# Mutating a minibinder against a CGNR zinc finger protein

The target is a CGNR zinc finger domain-containing protein from Phyllobacteriaceae.

Target sequence: MIPIRLDWQRPRDGVEIVEGDNAGEPKHPDIDYRKLRARSERVDSVVYSITNLENSMAIRFLNTSGDDDLVTFVSRFGLPQKLLTPHQLSVASLYALKEDLEDILALGAFPNSIEKAQHANGVLKFVSLAPSFEHAGSQSKLVMRPTNLADFMIMEAVFAYEVGATLARCFHCSKAYLTGPLTGRRSHSVYCSDRCRVAAMRARNAAKGAD

Starting binder sequence: SLERLRRVLAEAREEVADLDEESVERTHRKLRFAVLSVFDDYEDDPDGREMIREAKRALYRYEGRTSSNPHGLLLLIISLLGLLDSFARRRRRR

Predicted structure:
């Protein structure tokens, strides 16, 4: 598989949630106009590569819970879209990105569904990858460069599907995790780890009492 | 109505290639308001609720990737027209 490389920037001073306007136009009551905005123009340059599908950035993103976790995730890894000044992104678009990632990762459970594949293509048509030569040592290597962190995470989900992984939620702790051939978990596992499996068994045994 | 919304979307599709960045952003905001305002009339129909859900996802997907980009706006318009057509087909079959 051709390597995926993203040269990105993250807000050095983190992000905050701010209320957006609608450019002076009437607001719709069912639209969330909040933005995640960088606190300053200061940035750190970072490089991301797809290396570990089980502990991918996409899985970490899916395991954020609520707005505060999103602020922490974005402050640590960067705004998923590249924005001009000011550096900001819609809060609602991040929740929509979670749904898109989940739909791609769940496709492994429905490999023969034309409808689900066509739905995933609706997400993928917004993805942009550019081939590029990367000079490392004495040889240039071809890499594929997503245009932003959201496309990078979508490619992580696509690669998980390609290697036969499927998204699951742990019956004990509700953590999102991957099952399948390259994950060390069987495709029907309902726990994210042996620790959670044992904890759930102990909880069931305690509920039964000393029978 | 859905027919008027479909006409507005079809006209926007024909014009989008000629829009500058400010006009792309303004067109997006107007389409978003119009789509959600019309779709509210179909909350009591299960197929209508699904159409609304998918339309909101498409709108937010575009907003997360916008750079005042005419190509992105075109993809959004095509997606919304597809949702309208699918909903219309399902209603006729019932």
């Amino acid at each position: 598989m051709i390597p995926i490389r993203l040269d990105w920037q993250r807000p050095r001073d983190g992000v905050e949630i701010v209320e957006g306007d609608n450019a002076g136009e009437p607001k719709h009551p069912d639209i969330d106009y909040r933005k995640l905005r960088a606190r300053s123009e200061r940035v750190d340059s970072v490089v991301y590569s797809i290396t570990n599908l089980e502990n991918s950035m996409a899985i970490r993103f899916l395991n954020t819970s609520g707005d505060d976790d999103l602020v922490t995730f974005v402050s640590r890894f960067g705004l998923p879209q590249k924005l001009l000044t000011p550096h900001q992104l819609s809060v609602a678009s991040l929740y929509a990105l979670k749904e898109d990632l989940e739909d791609i990762l769940a496709l492994g459970a429905f490999p023969n569904s034309i409808e689900k594949a066509q739905h995933a293509n609706g997400v993928l048509k917004f993805v942009s990858l550019a081939p590029s030569f990367e000079h490392a040592g004495s040889q240039s290597k071809l890499v594929m460069r997503p245009t932003n962190l959201a496309d990078f995470m979508i490619m992580e989900a696509v690669f998980a599907y390609e290697v036969g992984a499927t998204l699951a939620r742990c019956f004990h702790c509700s953590k999102a995790y991957l099952t399948g051939p390259l994950t060390g978990r069987r495709s029907h596992s309902v726990y994210c780890s042996d620790r959670c499996r044992v904890a759930a068994m102990r909880a069931r045994n305690a509920a039964k009492g000393a029978d | 109505s859905l027919e008027r919304l479909r006409r507005v979307l079809a006209e926007a599709r024909e014009e989008v290639a000629d829009l500058d960045e400010e006009s792309v952003e303004r067109t997006h905001r107007k389409l978003r308001f119009a789509v959600l305002s019309v779709f509210d009339d179909y909350e009591d129909d299960p197929d209508g609720r699904e159409m609304i859900r998918e339309a909101k996802r498409a709108l937010y997907r575009y907003e997360g990737r916008t750079s005042s980009n005419p190509h992105g706006l075109l993809l959004l318009i095509i997606s919304l027209l597809g949702l309208l057509d699918s909903f219309a087909r399902r209603r006729r079959r019932r």

All structures and binding changes described here are computed predictions, not experimental observations.

## 1. R32Q

The R32Q change is predicted to be neutral for binding. On binder helix 2, Arg32 hydrogen-bonds to target Asn22 and rests against Ile31. Glutamine keeps the Ile31 contact and bonds to target Tyr33 instead, apparently an even trade. Binder Arg29 also loses its salt bridge to target Glu25. The starting design remains the parent.

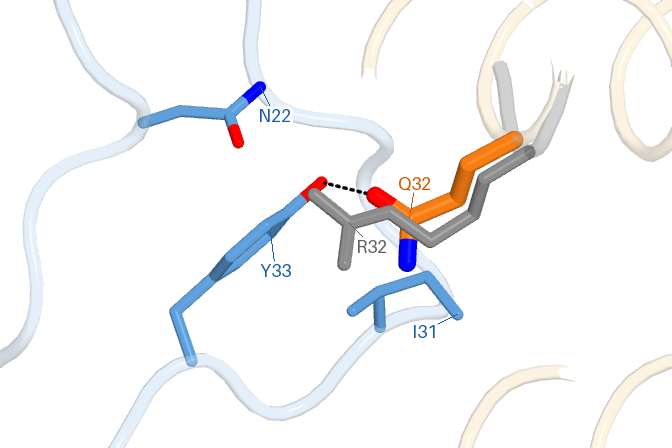
Close-up of R32Q near target Asn22, Ile31 and Tyr33, with the old side chain gray, the new one orange and target residues blue. Only one of the repeated predictions is pictured each time, with dashes for its possible hydrogen bonds; the text follows the consensus of the predictions, so the two can differ.

## 2. D40R

Given D40R, the binder is expected to bind the target better. Asp40, on helix 2, puts a negative charge beside Asp30 in a target loop. Arginine lies against that aspartate and forms a salt bridge with it. The gain could come from ending the repulsion, from the new pairing, or both. This mutant becomes the parent.

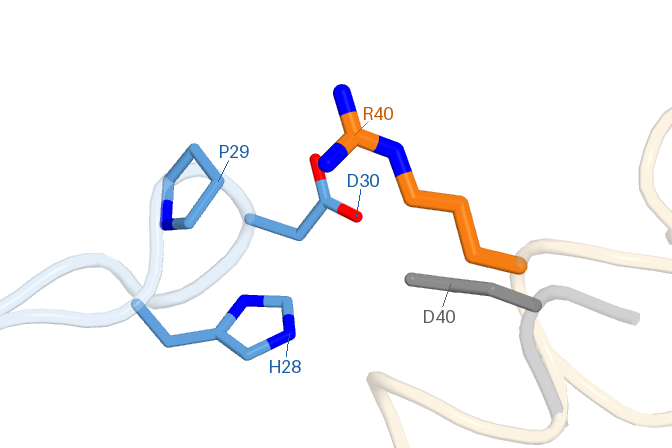
D40R with target His28, Pro29 and Asp30.

## 3. D18E + F33W + G64Q

The complex bearing D18E + F33W + G64Q is predicted to be far looser than the parent's. Binder position 18 makes no lasting contact with either side chain. Trp33 keeps the phenylalanine's contact with target His28 and adds Lys27. Gly64, in a binder loop, only grazes the target, whereas glutamine presses against Gln81, Leu89 and Ser93 and bonds to the Ser93 backbone.

Meanwhile, binder Arg57 and Tyr60 lose their hydrogen bonds to target His119 and the Asp32 backbone, respectively. This mutant alone cannot tell us which mutation is responsible, and all three are dropped.

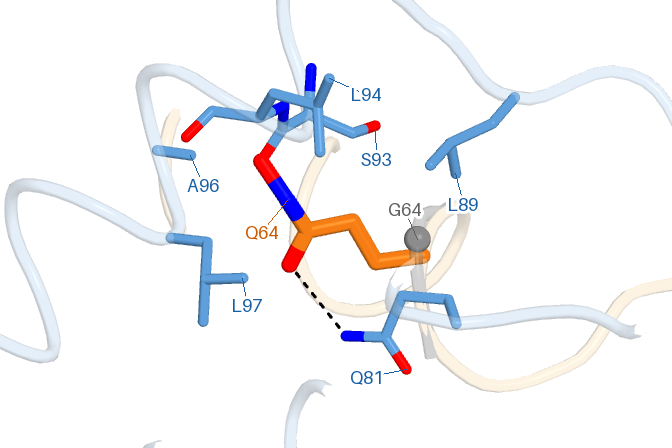
G64Q with target Gln81, Leu89, Ser93, Leu94, Ala96 and Leu97.

## 4. G64Q

On its own, G64Q is predicted to hurt binding badly, enough to account for the previous result. Gln64 contacts target Gln81 and hydrogen-bonds to it through the backbone, while binder Tyr60 again loses its bond to target Asp32. I suspect the loop needs glycine's small size or conformational freedom to sit properly. Gly64 stays.

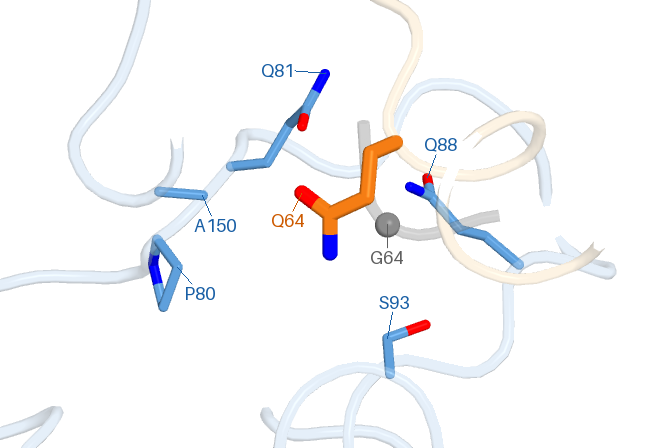
G64Q with target Pro80, Gln81, Gln88, Ser93 and Ala150.

## 5. E54M

With E54M, the binder is expected to bind no differently. Glu54, on helix 3, just brushes target His119, and methionine settles against that ring. The added contact seems too peripheral to matter, so the parent is unchanged.

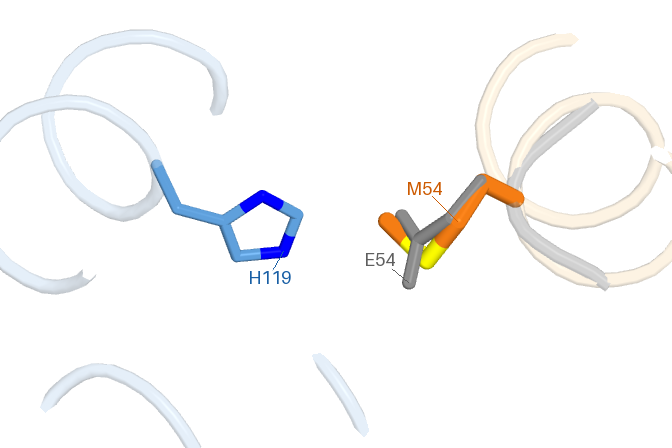
E54M with target His119.

## 6. R29Q

The R29Q complex is modelled as much looser than the parent's. Arg29, on binder helix 2, lies along target Asn22 and Ala23 and pairs with Glu25. The shorter, neutral glutamine holds only Ala23, adding a bond to its backbone. Reach and charge may both matter, although the Glu25 bridge vanished in mutant 1 without a predicted penalty, so its loss is an incomplete explanation. Arg29 stays.

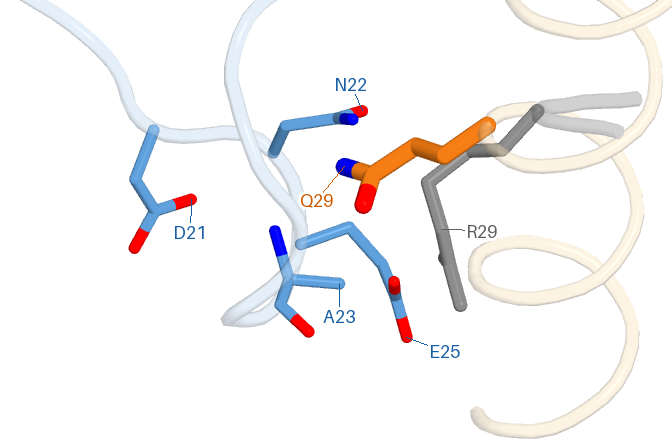
R29Q with target Asp21, Asn22, Ala23 and Glu25.

## 7. L36Q

L36Q is expected to hurt binding severely. Leu36, on helix 2, sits against target Ile31. Glutamine keeps that contact, reaches target His28 and bonds to Tyr33, but its neighbours suffer: binder Phe33 and Ser37 let go of His28, and Arg29 leaves Asn22. A polar amide is probably a poor substitute for a hydrophobic surface beside isoleucine. The mutation is dropped.

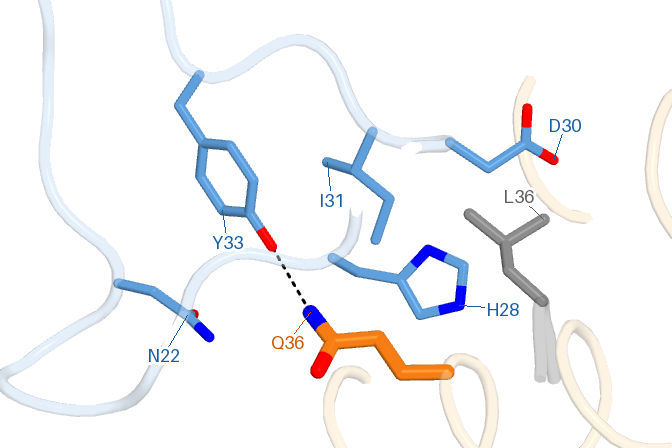
L36Q with target Asn22, His28, Asp30, Ile31 and Tyr33.

## 8. F33N

Given F33N, the binder is predicted to bind worse. The Phe33 ring on helix 2 lies against target His28, while asparagine only skims that residue, Asn22 and Ile31. Binder Arg29 also slips off Asn22. This target loop seems to need a broad side chain to rest on, and the parent stands.

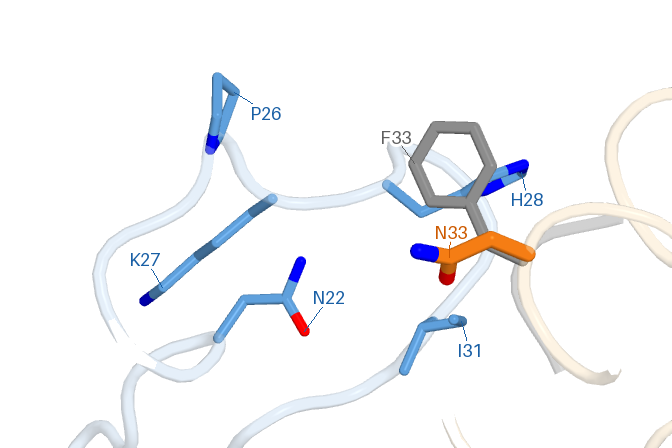
F33N with target Asn22, Pro26, Lys27, His28 and Ile31.

## 9. R61W

The complex bearing R61W is computed to be far looser than the parent's. From helix 3, Arg61 both pairs with target Asp100 and lies against Phe126. Tryptophan keeps only the Phe126 contact. Binder Arg53 also loses its bridge to target Glu99, and Arg57 loses contacts with Glu99 and His119. A bulky, neutral ring apparently suits this acidic helix face poorly, so Arg61 stays.

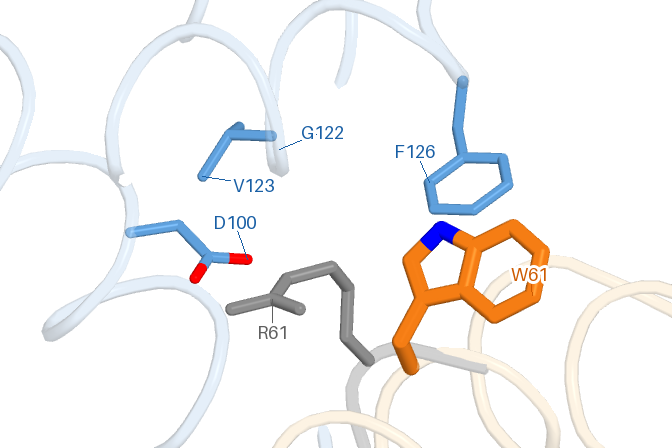
R61W with target Asp100, Gly122, Val123 and Phe126.

## 10. R32A + Y60P + L75Q

Together, R32A + Y60P + L75Q are predicted to hurt binding greatly. Binder Ala32 gives up the bond to target Asn22 and hardly reaches Ile31. Pro60 touches target Ala92 and Ala96 but lacks tyrosine's bond to the Asp32 backbone. On helix 4, Gln75 keeps leucine's contact with target Phe126 but loses Lys125. The bridge from binder Arg40 to target Asp30 goes too.

Proline within helix 3 is a natural suspect, since it breaks backbone hydrogen bonding, but no mutation is isolated here. None is kept.

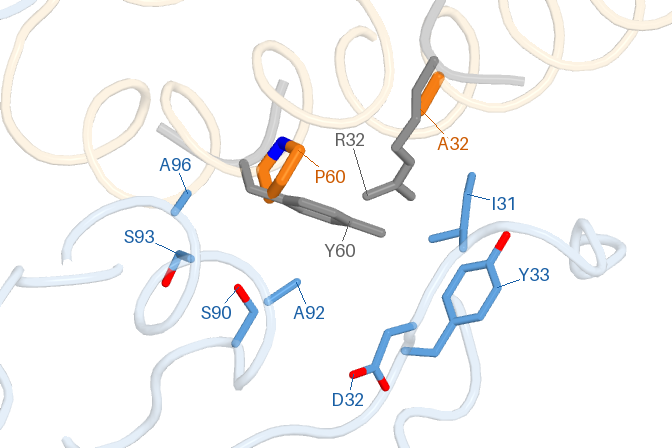
Y60P and R32A with target Ile31, Asp32, Tyr33, Ser90, Ala92, Ser93 and Ala96.

## 11. S79T

With S79T, the binder is expected to bind as before. Serine and threonine at this helix 4 position both just graze target Lys125, leaving the extra methyl little to do. The parent is unchanged.

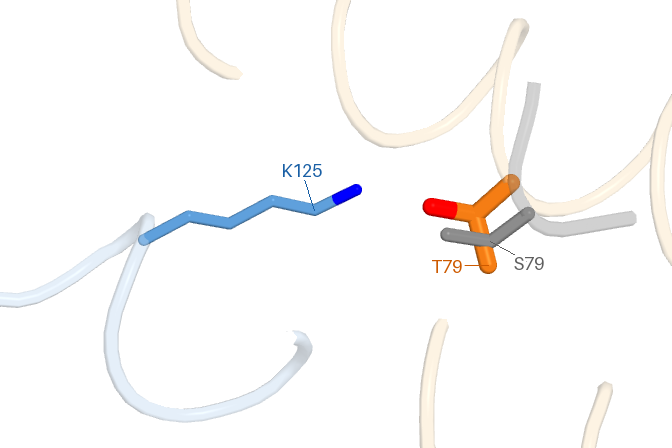
S79T with target Lys125.

## 12. R40G + R53N + L75I

The R40G + R53N + L75I complex is predicted to be about as tight as the parent's. Binder Gly40 and Asn53 lose the salt bridges to target Asp30 and Glu99, respectively, and Ile75 keeps target Phe126 but not Lys125. Unless the effects offset each other, these bridges are dispensable, which suggests that D40R helped mainly by removing a repulsive aspartate. The parent stands.

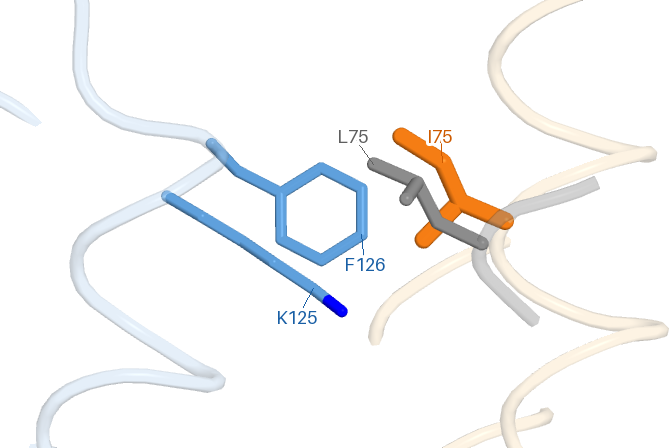
L75I with target Lys125 and Phe126.

## 13. F33W + L36Y + A58V

The F33W + L36Y + A58V combination is predicted to help binding. Binder Trp33 spans target Lys27 and His28, where phenylalanine touched only His28. Tyr36 extends leucine's contact with target Ile31 to His28 and Asp30. Position 58, on helix 3, makes no lasting contact as alanine or valine.

Elsewhere, binder Glu54 replaces Arg57 in bonding to target His119, though it comes near the like charge of Asp103, and binder Arg29 and Arg32 release target Asn22. Fuller aromatic coverage of the target loop is a plausible explanation, but no single mutation can take the credit. All three pass into the new parent.

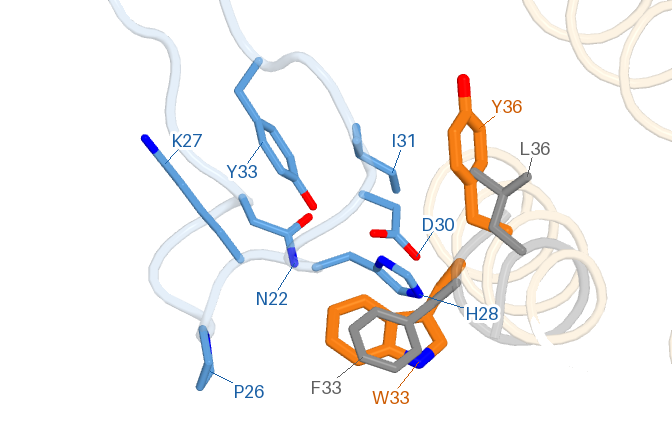
F33W and L36Y with target Asn22, Pro26, Lys27, His28, Asp30, Ile31 and Tyr33.

## 14. Y60W

Given Y60W, the binder is expected to bind about as well as the parent. Tyr60 now lies on target Ser90, Ala92 and Ser93, its earlier bond to Asp32 already gone. Tryptophan covers Ser90 and Ala92, reaches Ile31 and makes a backbone hydrogen bond with Ser93. Either ring seems to serve on this patch of small residues, and Tyr60 stays.

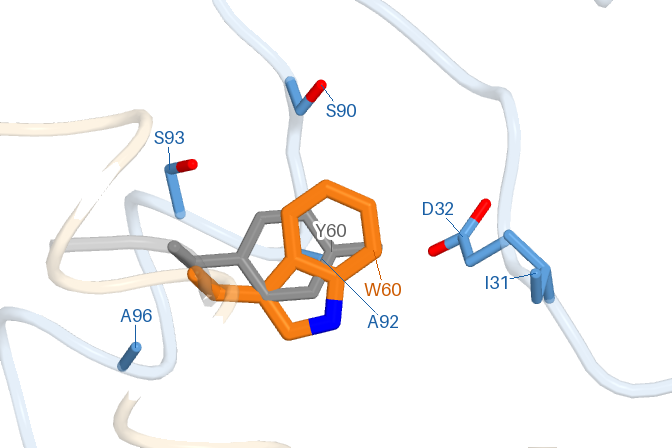
Y60W with target Ile31, Asp32, Ser90, Ala92, Ser93 and Ala96.

## 15. E54H

The complex bearing E54H is computed to be about as tight as the parent's. Histidine removes the like charge near target Asp103 and still touches His119, but gives up glutamate's hydrogen bond to it. These effects may cancel or, as E54M suggests, the position may matter little. Glu54 stays.

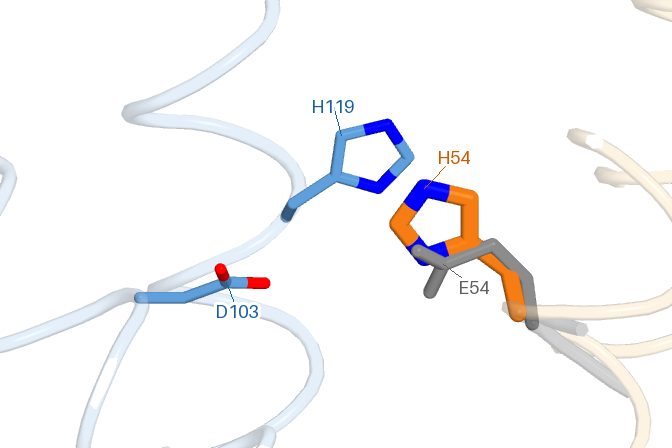
E54H with target Asp103 and His119.

## 16. E21I + R61F + E63I

E21I + R61F + E63I is expected to hurt binding severely. Binder Glu21 only grazed target Leu84, and isoleucine makes no lasting contact. Phe61 keeps target Phe126 but loses Val123 and the Asp100 bridge.

In the binder loop, Glu63 pairs with target Lys35, hydrogen-bonds to Gln81 and Ser90, and nestles against Leu83, Leu89 and Ser90. Isoleucine loses all of this. The losses at 61 and 63 are both credible causes, but cannot be separated. The mutant is dropped.

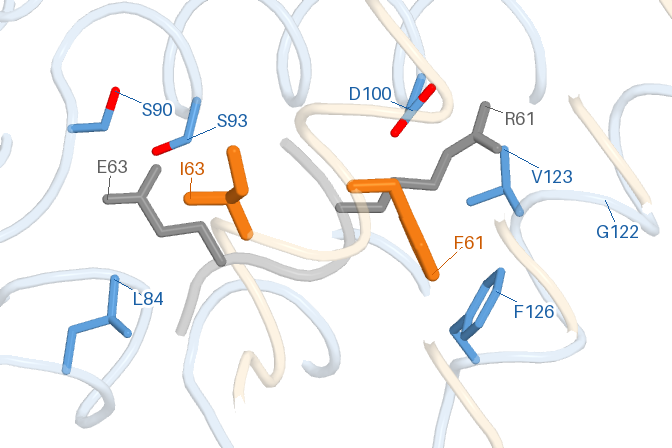
R61F and E63I with target Leu84, Ser90, Ser93, Asp100, Gly122, Val123 and Phe126.

## 17. R53F

With R53F, the binder is predicted to bind no differently. Phenylalanine on helix 3 leans against target Glu99 where arginine formed a salt bridge. As in mutant 12, that bridge appears expendable. The parent is unchanged.

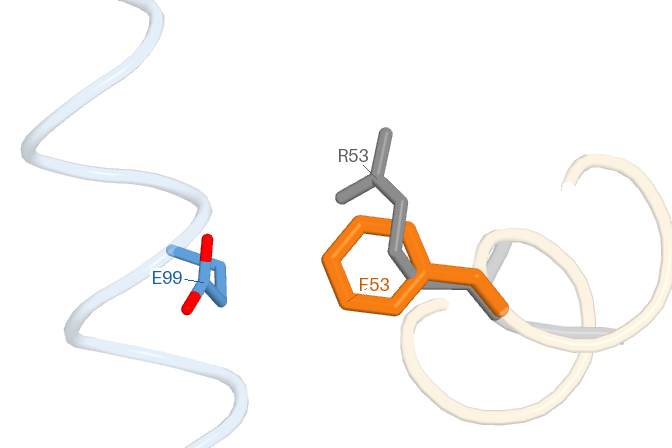
R53F with target Glu99.

## 18. R61H

The R61H complex is modelled as looser than the parent's. Histidine keeps target Phe126 and hydrogen-bonds to Asp100, but loses the salt bridge and the Val123 contact. Binder Tyr60 and Glu63 also lose some of their hold on the target strand around Ser90. Retaining a polar link to Asp100 may explain why the predicted penalty is smaller than with tryptophan. Arg61 stays.

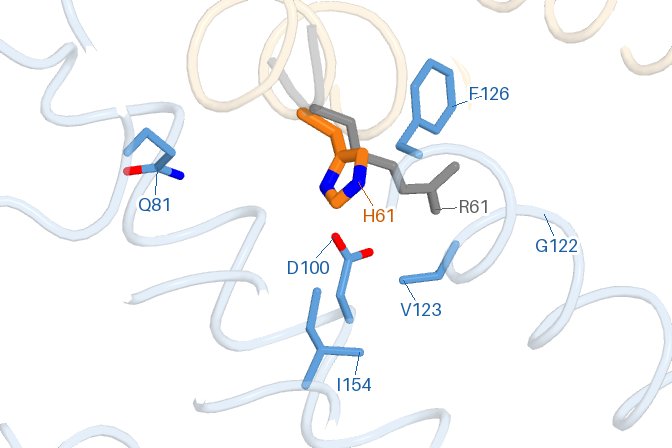
R61H with target Gln81, Asp100, Gly122, Val123, Phe126 and Ile154.

## The resulting design

The best design is mutant 13, which carries F33W + L36Y + D40R + A58V. It is predicted to bind far better than the starting design, and its interface is modelled with confidence.

Final binder sequence: SLERLRRVLAEAREEVADLDEESVERTHRKLRWAVYSVFRDYEDDPDGREMIREAKRVLYRYEGRTSSNPHGLLLLIISLLGLLDSFARRRRRR

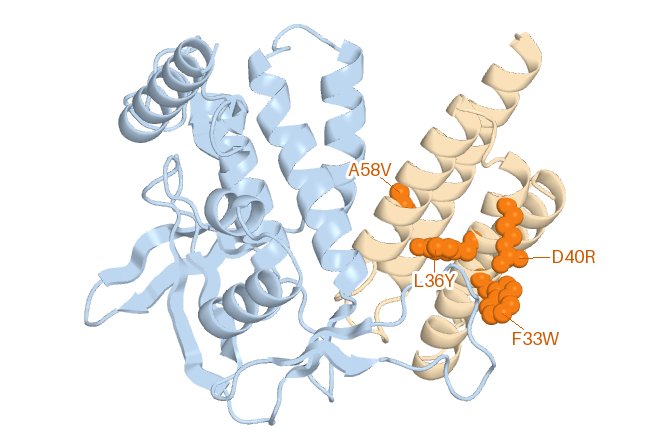
The whole final complex, with the target pale blue, the binder pale orange and side chains that differ from the start as orange spheres.

## What this target wants

Along the target loop from Asn22 to Ile31, the predictions favor arginine at binder position 29 and large aromatic or hydrophobic side chains at 33 and 36. Tryptophan and tyrosine do best there, though only as a pair tested alongside Val58. Avoid amides at 29, 33 and 36, and avoid an acid at 40, facing target Asp30.

Against the target's helices, the predictions favor arginine at binder position 61, long enough to lie on Phe126 and charged to pair with Asp100. Either tyrosine or tryptophan suits 60. Binder Arg57 pairs with target Asp100 and Asp103, and binder Arg65 with target Asp151, but neither was mutated.

In the binder loop, the predictions favor keeping Gly64 and probably Glu63, whose polar network was only removed together with other changes. Binder positions 32, 53, 54 and 79 tolerate the single mutations tried. Extra contacts alone are a poor guide: the glutamines at 36 and 64 both add some while displacing those of their neighbours, and both are predicted to bind far worse.